Substitutions in an antibody Fv against a Streptomyces S1 motif domain-containing protein

The target, an S1 motif domain-containing protein from Streptomyces: MSMSNDEFDVVITLVSTVGVMVEAQGFEGFVDLRKHPSWWDGADSPQIGDRLHVVVLDDSRTPPRLSALQDDIEISRRARGGGP

The starting Fv: VH: QVQLLESGGKLVKPGGSLRLSCAASGFTFSSYPMIWIRQAPGKGLEWISYINNGGSLKIYADSLMGRFTISRDNAKNSLYLQMNSLRTEDTAVYYCARVSGYDDGDNGGHSDLGHWGQGTLVTVSS VL: DIVMTQSPLSLPVTPGEPASISCRSSQSRYAKFLKLFFEWYLQKPGQSPQLLIYLASNRASGVPDRFSGSGSGTDFTLKISRVEAEDAGVYYCMQSIQLPLTFGGGTKVEIK

Backbone model:
């Protein structure tokens, strides 16, 4: 779910071979493993209970697809900050 | 013509160590995550470990209690499983499998094990 | 760990007859997404497992159309519309929504 900005703080609730399920109050989402820092930077493996800051990539899917990569967050901020 | 070929399985004594290899061909090995799965004689399938395409993310079944290490060498198209402190309950056929179903076109969120090796038998016995 | 319960455990089938295998998952919290992480595998005698169905209902490449998968929530079914001799083996369901990956106990299909 998107809010007034497309960023959320979420908690990992499941870890799979392709990504993690995450939740915030009233919201469920999915972060592909390639959209988690551990894929690229050798960060700690994702674990249930980890907190993540995420941005919505695609809210047309169920569950919505999110990214925890800083580059994706920065791209989204620039797209929103470019304004009408 | 994706091919995966495990090797290195043999008879070892309890407490021993063994390294398994899985040679990959027919695809861009460095683009795919890989897993190890084992099957004890007459039993079902048990997942052991996962490694991402670059080797930076490694995940293990808790039942291994830190005794096994997954690794890969993308220049050699090879996947490895280092097994230490072997026990009789580790006796199994060990399979490597390619994790498929990642799709840059956003079909992510599924995984499937479309290609398996033939397996290599590890027997742990006194 | 998510338990995958298959039934029946053994399924003798006359050639040309249909077969049906059930799999139930203990995953309740995310059952509505489970079909995205649900697969069927066949292990023929003396062979390694091979993928039959992914995403609960999609046939893998080269799988004949007599195989069909269905289901949602926690309950999934594999059907073979007309069993052939080459279909003999042990069928496994598998979930990948949560580590550890877990397989069902298997259904041994025997051709009579």
């Amino acid at each position: 779910m998107s809010m007034s900005n497309d960023e959320f703080d979420v908690v990992i609730t499941l870890v799979s071979t392709v990504g993690v399920m995450v939740e915030a109050q009233g919201f469920e989402g999915f972060v592909d493993l390639r959209k988690h820092p551990s894929w690229w930077d050798g960060a700690d493996s994702p674990q249930i209970g980890d907190r993540l800051h995420v941005v919505v990539l695609d809210d047309s899917r169920t569950p919505p697809r999110l990214s925890a990569l800083q580059d994706d967050i920065e791209i989204s901020r620039r797209a929103r900050g470019g304004g009408p | 013509q994706v091919q995966l070929l495990e090797s290195g399985g043999k008879l070892v004594k309890p407490g021993g160590s063994l390294r398994l290899s899985c040679a990959a061909s027919g695809f861009t090995f460095s683009s795919y995550p890989m897993i190890w799965i084992r099957q004890a004689p007459g039993k079902g399938l048990e997942w052991i470990s996962y490694i991402n395409n670059g080797g930076s993310l490694k995940i293990y079944a808790d039942s291994l209690m830190g005794r096994f290490t997954i690794s890969r060498d993308n220049a050699k198209n090879s996947l490895y499983l280092q097994m230490n402190s072997l026990r009789t309950e580790d006796t199994a056929v060990y399979y490597c499998a390619r994790v498929s179903g990642y799709d840059d076109g956003d079909n992510g969120g599924h995984s499937d094990l479309g290609h398996w090796g033939q397996g290599t038998l590890v027997t742990v016995s006194s | 760990d998510i338990v995958m319960t298959q039934s029946p455990l053994s399924l003798p089938v006359t050639p040309g007859e249909p077969a049906s295998i059930s799999c139930r998952s203990s995953q309740s919290r995310y059952a509505k997404f489970l079909k995205l992480f649900f697969e069927w595998y066949l292990q023929k005698p003396g062979q390694s497992p091979q993928l039959l169905i992914y995403l609960a209902s999609n046939r893998a490449s080269g799988v004949p159309d007599r195989f069909s998968g269905s289901g949602s929530g926690t309950d999934f079914t594999l059907k073979i519309s007309r069993v052939e001799a080459e279909d003999a083996g042990v069928y496994y369901c598998m979930q990948s929504i949560q580590l550890p990956l877990t397989f069902g106990g298997g259904t041994k299909v025997e051709i009579k």

In the starting model, the light chain lay over the target's strand residues Thr13 to Val15, Met21, Glu23 and Glu28. Heavy CDR-H2 met the short helix carrying Trp39, CDR-H3 reached Arg61, and both chains touched Thr17. All structures and outcomes here were computed, and none was measured. Numbering is sequential along each chain; antibody residues are marked heavy or light, and unmarked residues are the target's.

With heavy Y50E + light F33H in the binder, predicted affinity fell sharply. Heavy Tyr50 had hydrogen-bonded to the Thr17 backbone and packed against Thr17 and Leu33, while light Phe33 had covered Met21, Glu28, Thr62 and Pro63. The variant could not be placed reliably. More polar side chains may have suited these partly greasy surfaces poorly, though either substitution could have been responsible.

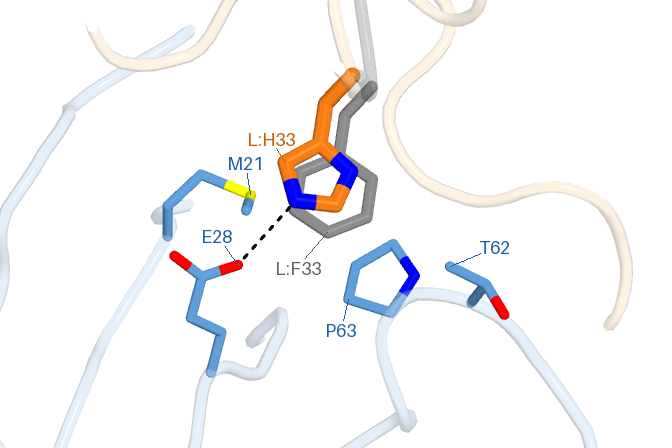
Light F33H beside Met21, Glu28, Thr62 and Pro63, with the old side chain gray, the new one orange and target residues blue. These views use one predicted model apiece and draw its polar contacts as dashes; the discussion ignores those that don't recur across predictions.

Grafting light I97T onto the parent sequence, still the starting Fv, loosened its modelled grip. Light Ile97 in CDR-L3 had rested on Leu14, and threonine gave no dependable pose. A smaller side chain bearing a hydroxyl was probably a poorer partner for leucine.

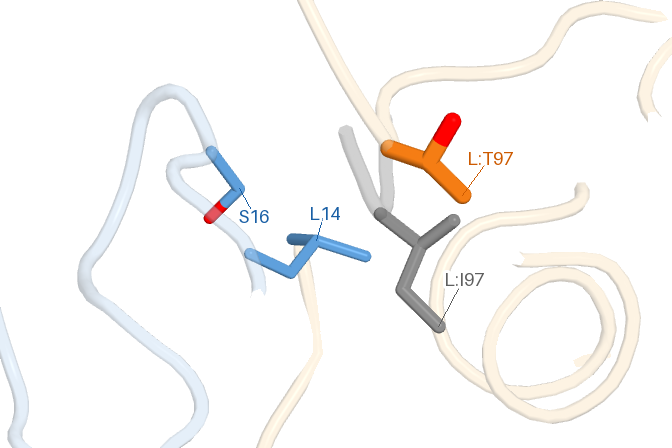
Light I97T with Leu14 and Ser16.

The heavy N52G + G108L pair boosted predicted affinity and became the parent sequence. Heavy Asn52 had packed against Trp39, which glycine only grazed, but heavy Tyr50 and Asn53 gained hydrogen bonds to that residue. Removing the side chain may have let CDR-H2 settle around the tryptophan. Heavy Leu108 lost the glycine's backbone bond to Arg61 and found no steady partner, and light Tyr30 let go of Glu23. The credit could not be assigned to either substitution alone.

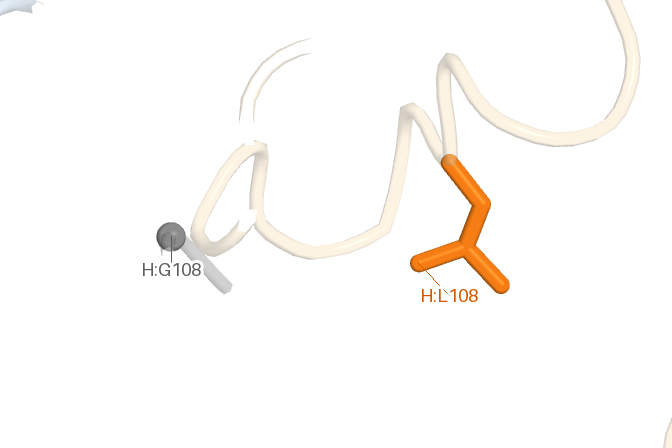
Heavy G108L, with the old binder laid onto the new pose and no target residue close enough to draw.

When heavy D103Y + light L99F went in, computed affinity rose, and both were carried forward. Heavy Asp103 in CDR-H3 had by then formed salt bridges with Arg61 and Arg65; tyrosine instead lay against Leu33 and Arg34, bonding to the latter through its backbone. Light Phe99 lost the leucine's backbone bond to Val15 but packed across Val15, Ser16 and Thr17. Broader packing may have outweighed the lost polar contacts.

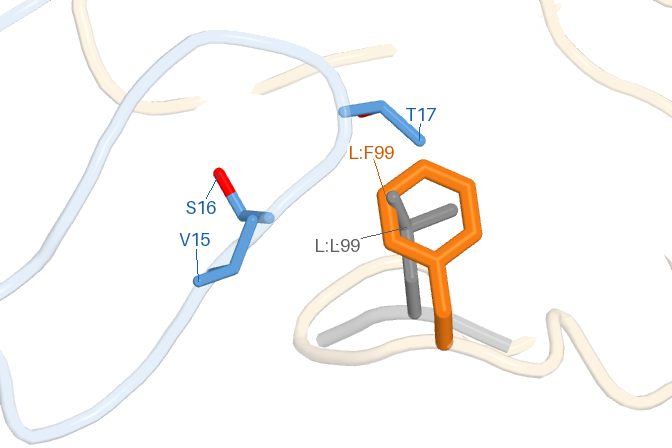
Light L99F with Val15, Ser16 and Thr17.

Adding heavy L57G + light F37L greatly weakened the predicted hold. Heavy Leu57 had packed against Trp39, Ser45 and Pro46, whereas glycine merely brushed that region. Light Leu37 scarcely reached Val18, on which the phenylalanine had rested. Heavy Tyr50 also lost Thr17. A few new backbone hydrogen bonds apparently could not make up for the missing hydrophobic bulk.

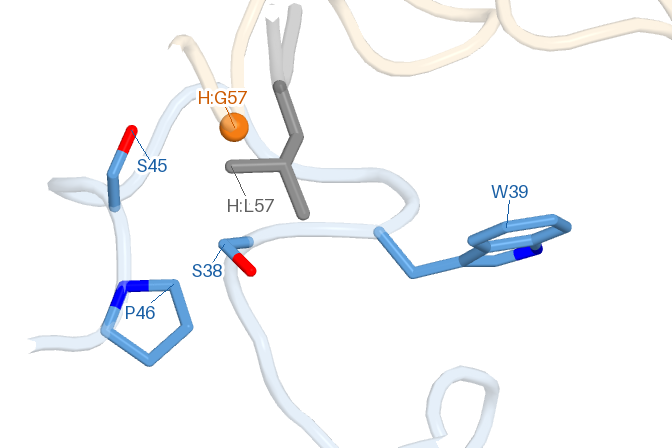
Heavy L57G with Ser38, Trp39, Ser45 and Pro46.

The light K32R substitution left predicted affinity about the same and was not kept. Lysine and arginine both formed a salt bridge with Glu28, so this CDR-L1 position seemed to accept either positive side chain.

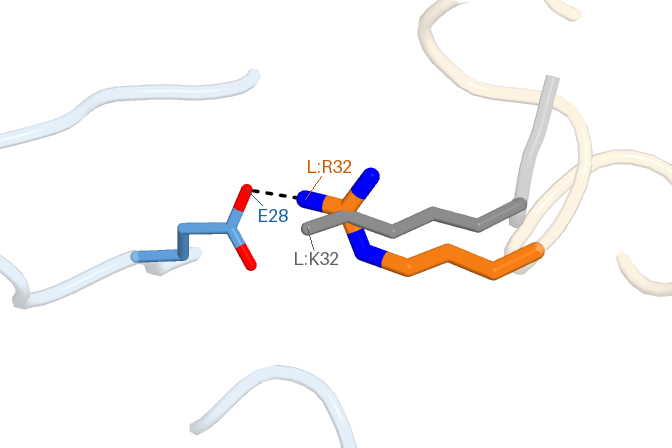
Light K32R with Glu28.

With heavy L108F in the binder, expected affinity held, and the parent sequence stayed. Heavy Leu108 had been bonding to Arg65 through its backbone, while phenylalanine only skimmed Arg61 and Arg65. Light Phe37 also slipped off Val18. The ring seemed to be tolerated without finding a surface to cover.

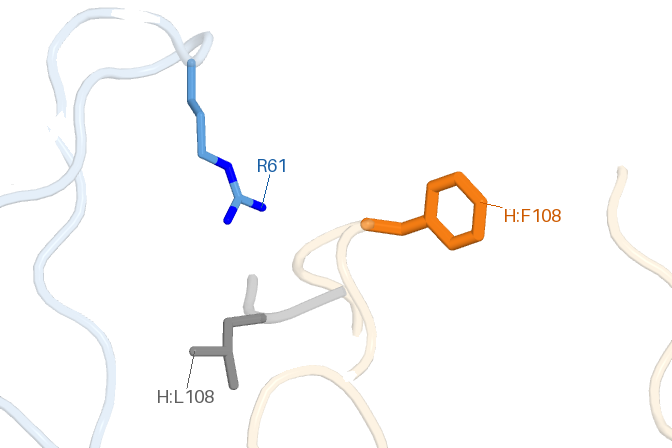
Heavy L108F near Arg61, with the old binder laid onto the new pose.

Grafting on heavy G52Q + light L101K loosened the modelled grip severely. Heavy Gly52 had sat just beside Trp39, and light Leu101 had packed against Thr17. No reliable complex emerged. Glutamine may have crowded the tryptophan, or lysine may have put an unpartnered charge into the interface.

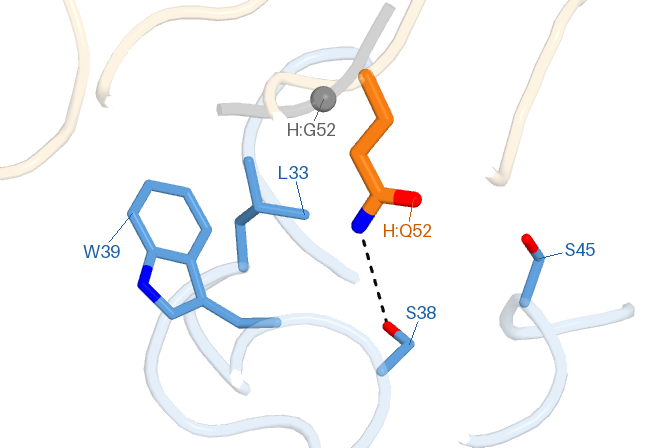
Heavy G52Q with Leu33, Ser38, Trp39 and Ser45.

The heavy P33R + G109N pair badly compromised predicted affinity. Heavy Pro33 in CDR-H1 had packed against Leu33, and heavy Gly109 had lain at the edge of contact with Val18, Phe30 and Arg65. This variant also lacked a trustworthy pose. Both substitutions added bulk near the target, and the arginine may have been repelled by Arg34.

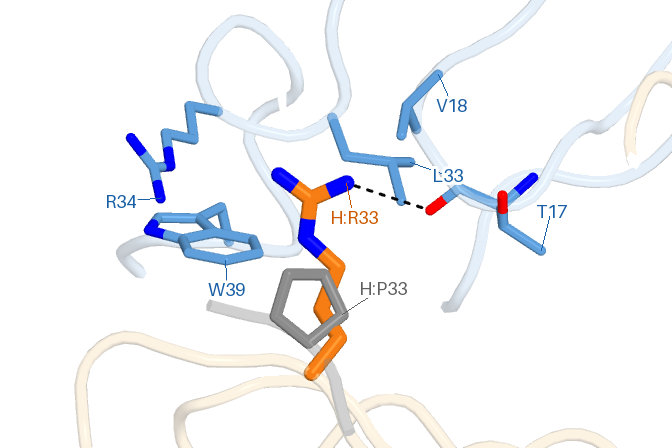
Heavy P33R with Thr17, Val18, Leu33, Arg34 and Trp39.

When heavy N53D went in, predicted affinity rose markedly, and the variant became the parent sequence. Heavy Asn53 had packed against Trp40. Aspartate, almost the same size but negatively charged, formed a salt bridge with Arg34 and both hydrogen-bonded to and packed against Trp39. Heavy Pro33 and Tyr50 now packed on Trp39 too, in place of a Leu33 contact and a hydrogen bond respectively, and heavy Ser56 bonded to the Ser38 backbone. This lone substitution earned the credit, probably because pairing with Arg34 reseated the loop around the tryptophan.

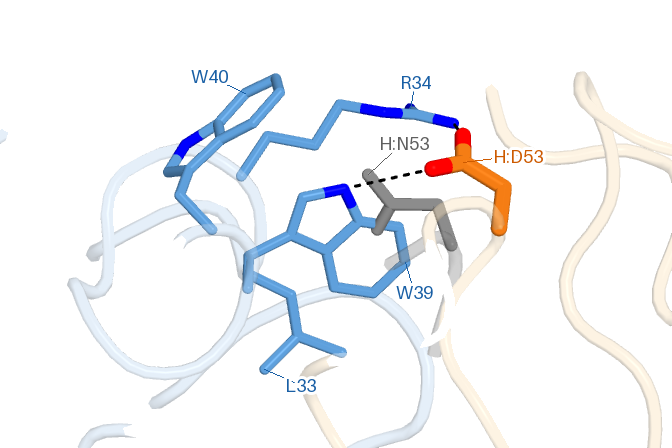
Heavy N53D with Leu33, Arg34, Trp39 and Trp40.

Introducing heavy D53N + Y102S greatly loosened the computed grip. Heavy Asn53 still touched Trp39 but had no salt bridge to Arg34, and heavy Pro33 and Tyr50 reverted to their earlier contacts. Heavy position 102 made only glancing contact as either tyrosine or serine. Losing the charge was the likelier cause, although the serine was not tested alone.

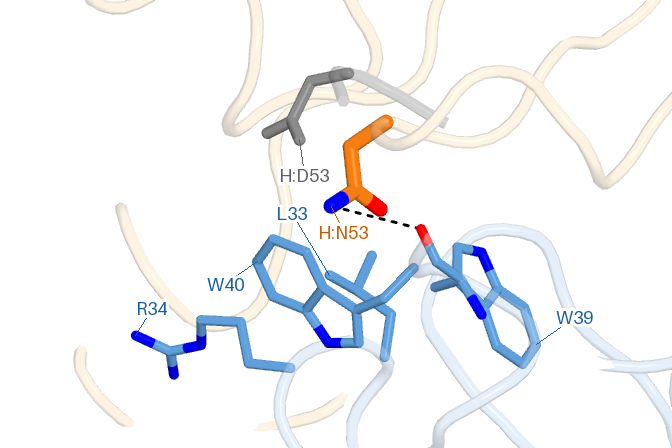
Heavy D53N with Leu33, Arg34, Trp39 and Trp40.

The heavy S56K + light R29L pair cut predicted affinity steeply. Heavy Ser56 had hydrogen-bonded to the backbone of Ser38, Asp41 and Gly42; lysine lost all of these and simply lay against Trp40 and Asp41. Light Arg29 had packed on Thr13 and paired with Glu23 and Glu28, whereas leucine made no lasting contact. Light Tyr30 lost Thr13 as well. Light Lys32 regained Glu28, but that apparently could not offset losses in both chains.

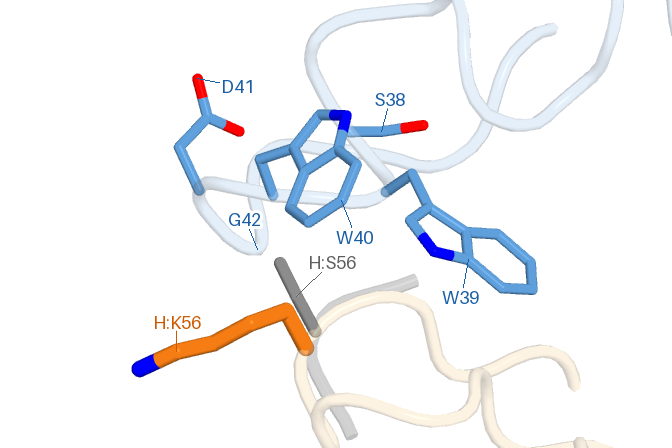
Heavy S56K with Ser38, Trp39, Trp40, Asp41 and Gly42.

With heavy Y103D in the binder, modelled affinity held, and the tyrosine was retained. In this parent sequence heavy Tyr103 no longer had a steady contact, and aspartate restored a salt bridge to Arg61. The contacts did not explain why that brought no gain. The result hinted that light Phe99 had mattered more in the earlier pair, though the background had since changed.

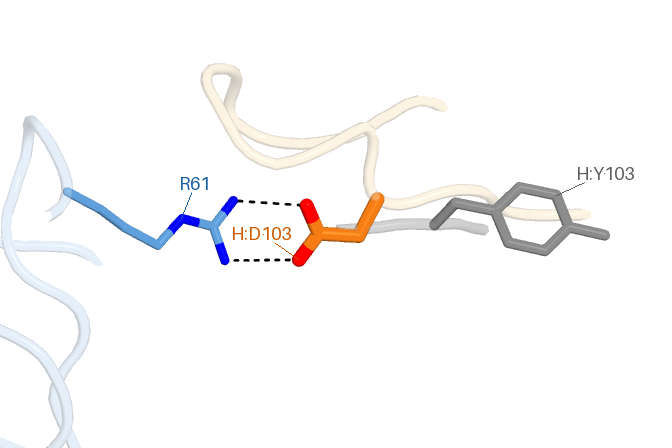
Heavy Y103D with Arg61.

Grafting heavy G52M onto the parent sequence loosened its predicted grip sharply. Methionine packed against Leu33 and Trp39, more contact than glycine had made, but heavy Pro33 and Tyr50 lost their packing on Trp39 and heavy Asp53 lost its hydrogen bond to it. The side chain probably took up room the tryptophan needed, a reading consistent with the paired variants that removed asparagine and added glutamine here.

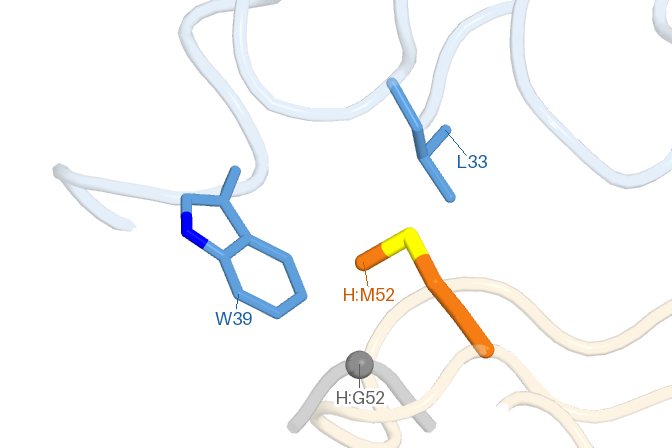
Heavy G52M with Leu33 and Trp39.

The heavy Y102F + G105P pair spared predicted affinity and was not adopted. Heavy Tyr102 had only grazed Val18, and phenylalanine made no steady contact. Heavy Pro105 kept the glycine's backbone bond to Arg61, which suggested that this contact needed no particular side chain.

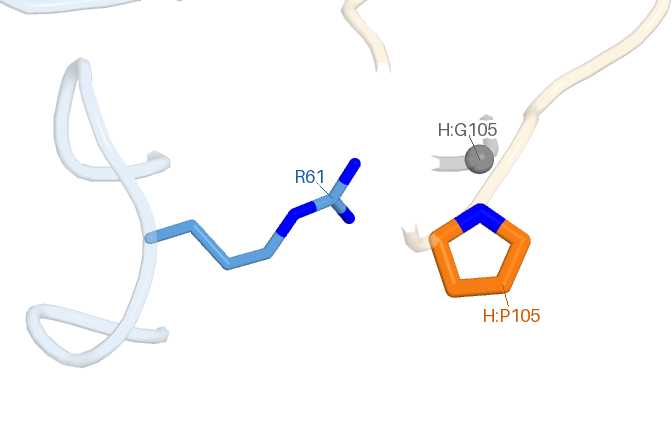
Heavy G105P with Arg61.

The best design carried heavy N52G + N53D + D103Y + G108L and light L99F. It had a confidently modelled interface and was predicted to bind far better than the start.

Its sequence: VH: QVQLLESGGKLVKPGGSLRLSCAASGFTFSSYPMIWIRQAPGKGLEWISYIGDGGSLKIYADSLMGRFTISRDNAKNSLYLQMNSLRTEDTAVYYCARVSGYYDGDNLGHSDLGHWGQGTLVTVSS VL: DIVMTQSPLSLPVTPGEPASISCRSSQSRYAKFLKLFFEWYLQKPGQSPQLLIYLASNRASGVPDRFSGSGSGTDFTLKISRVEAEDAGVYYCMQSIQFPLTFGGGTKVEIK

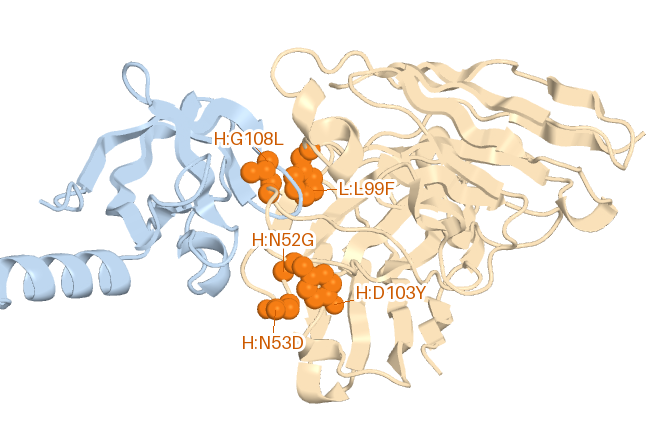
The final complex, with the target pale blue, the binder pale orange and side chains that differ from the start as orange spheres.

The predictions favored, most clearly, an aspartate at heavy 53 to pair with Arg34 and a glycine at heavy 52, apparently leaving room for heavy Pro33, Tyr50 and Leu57 to pack around Trp39. They also favored hydrophobic cover from Leu14 to Val18, especially isoleucine at light 97, along with light Phe99, Leu101 and Phe37. Paired variants gave less certain support to a small hydrogen-bond donor at heavy 56, facing the backbone from Ser38 to Gly42, and a positive side chain at light 29, facing Glu23 and Glu28.

CDR-H3 held Arg61 and Arg65 largely through its backbone and tolerated several substitutions, although heavy Leu108 ended up packed against Met21, Phe30 and Pro63. The changes the predictions disfavored were bulk at heavy 52, loss of the charge at heavy 53, and smaller or more polar replacements for the hydrophobic residues lining the site.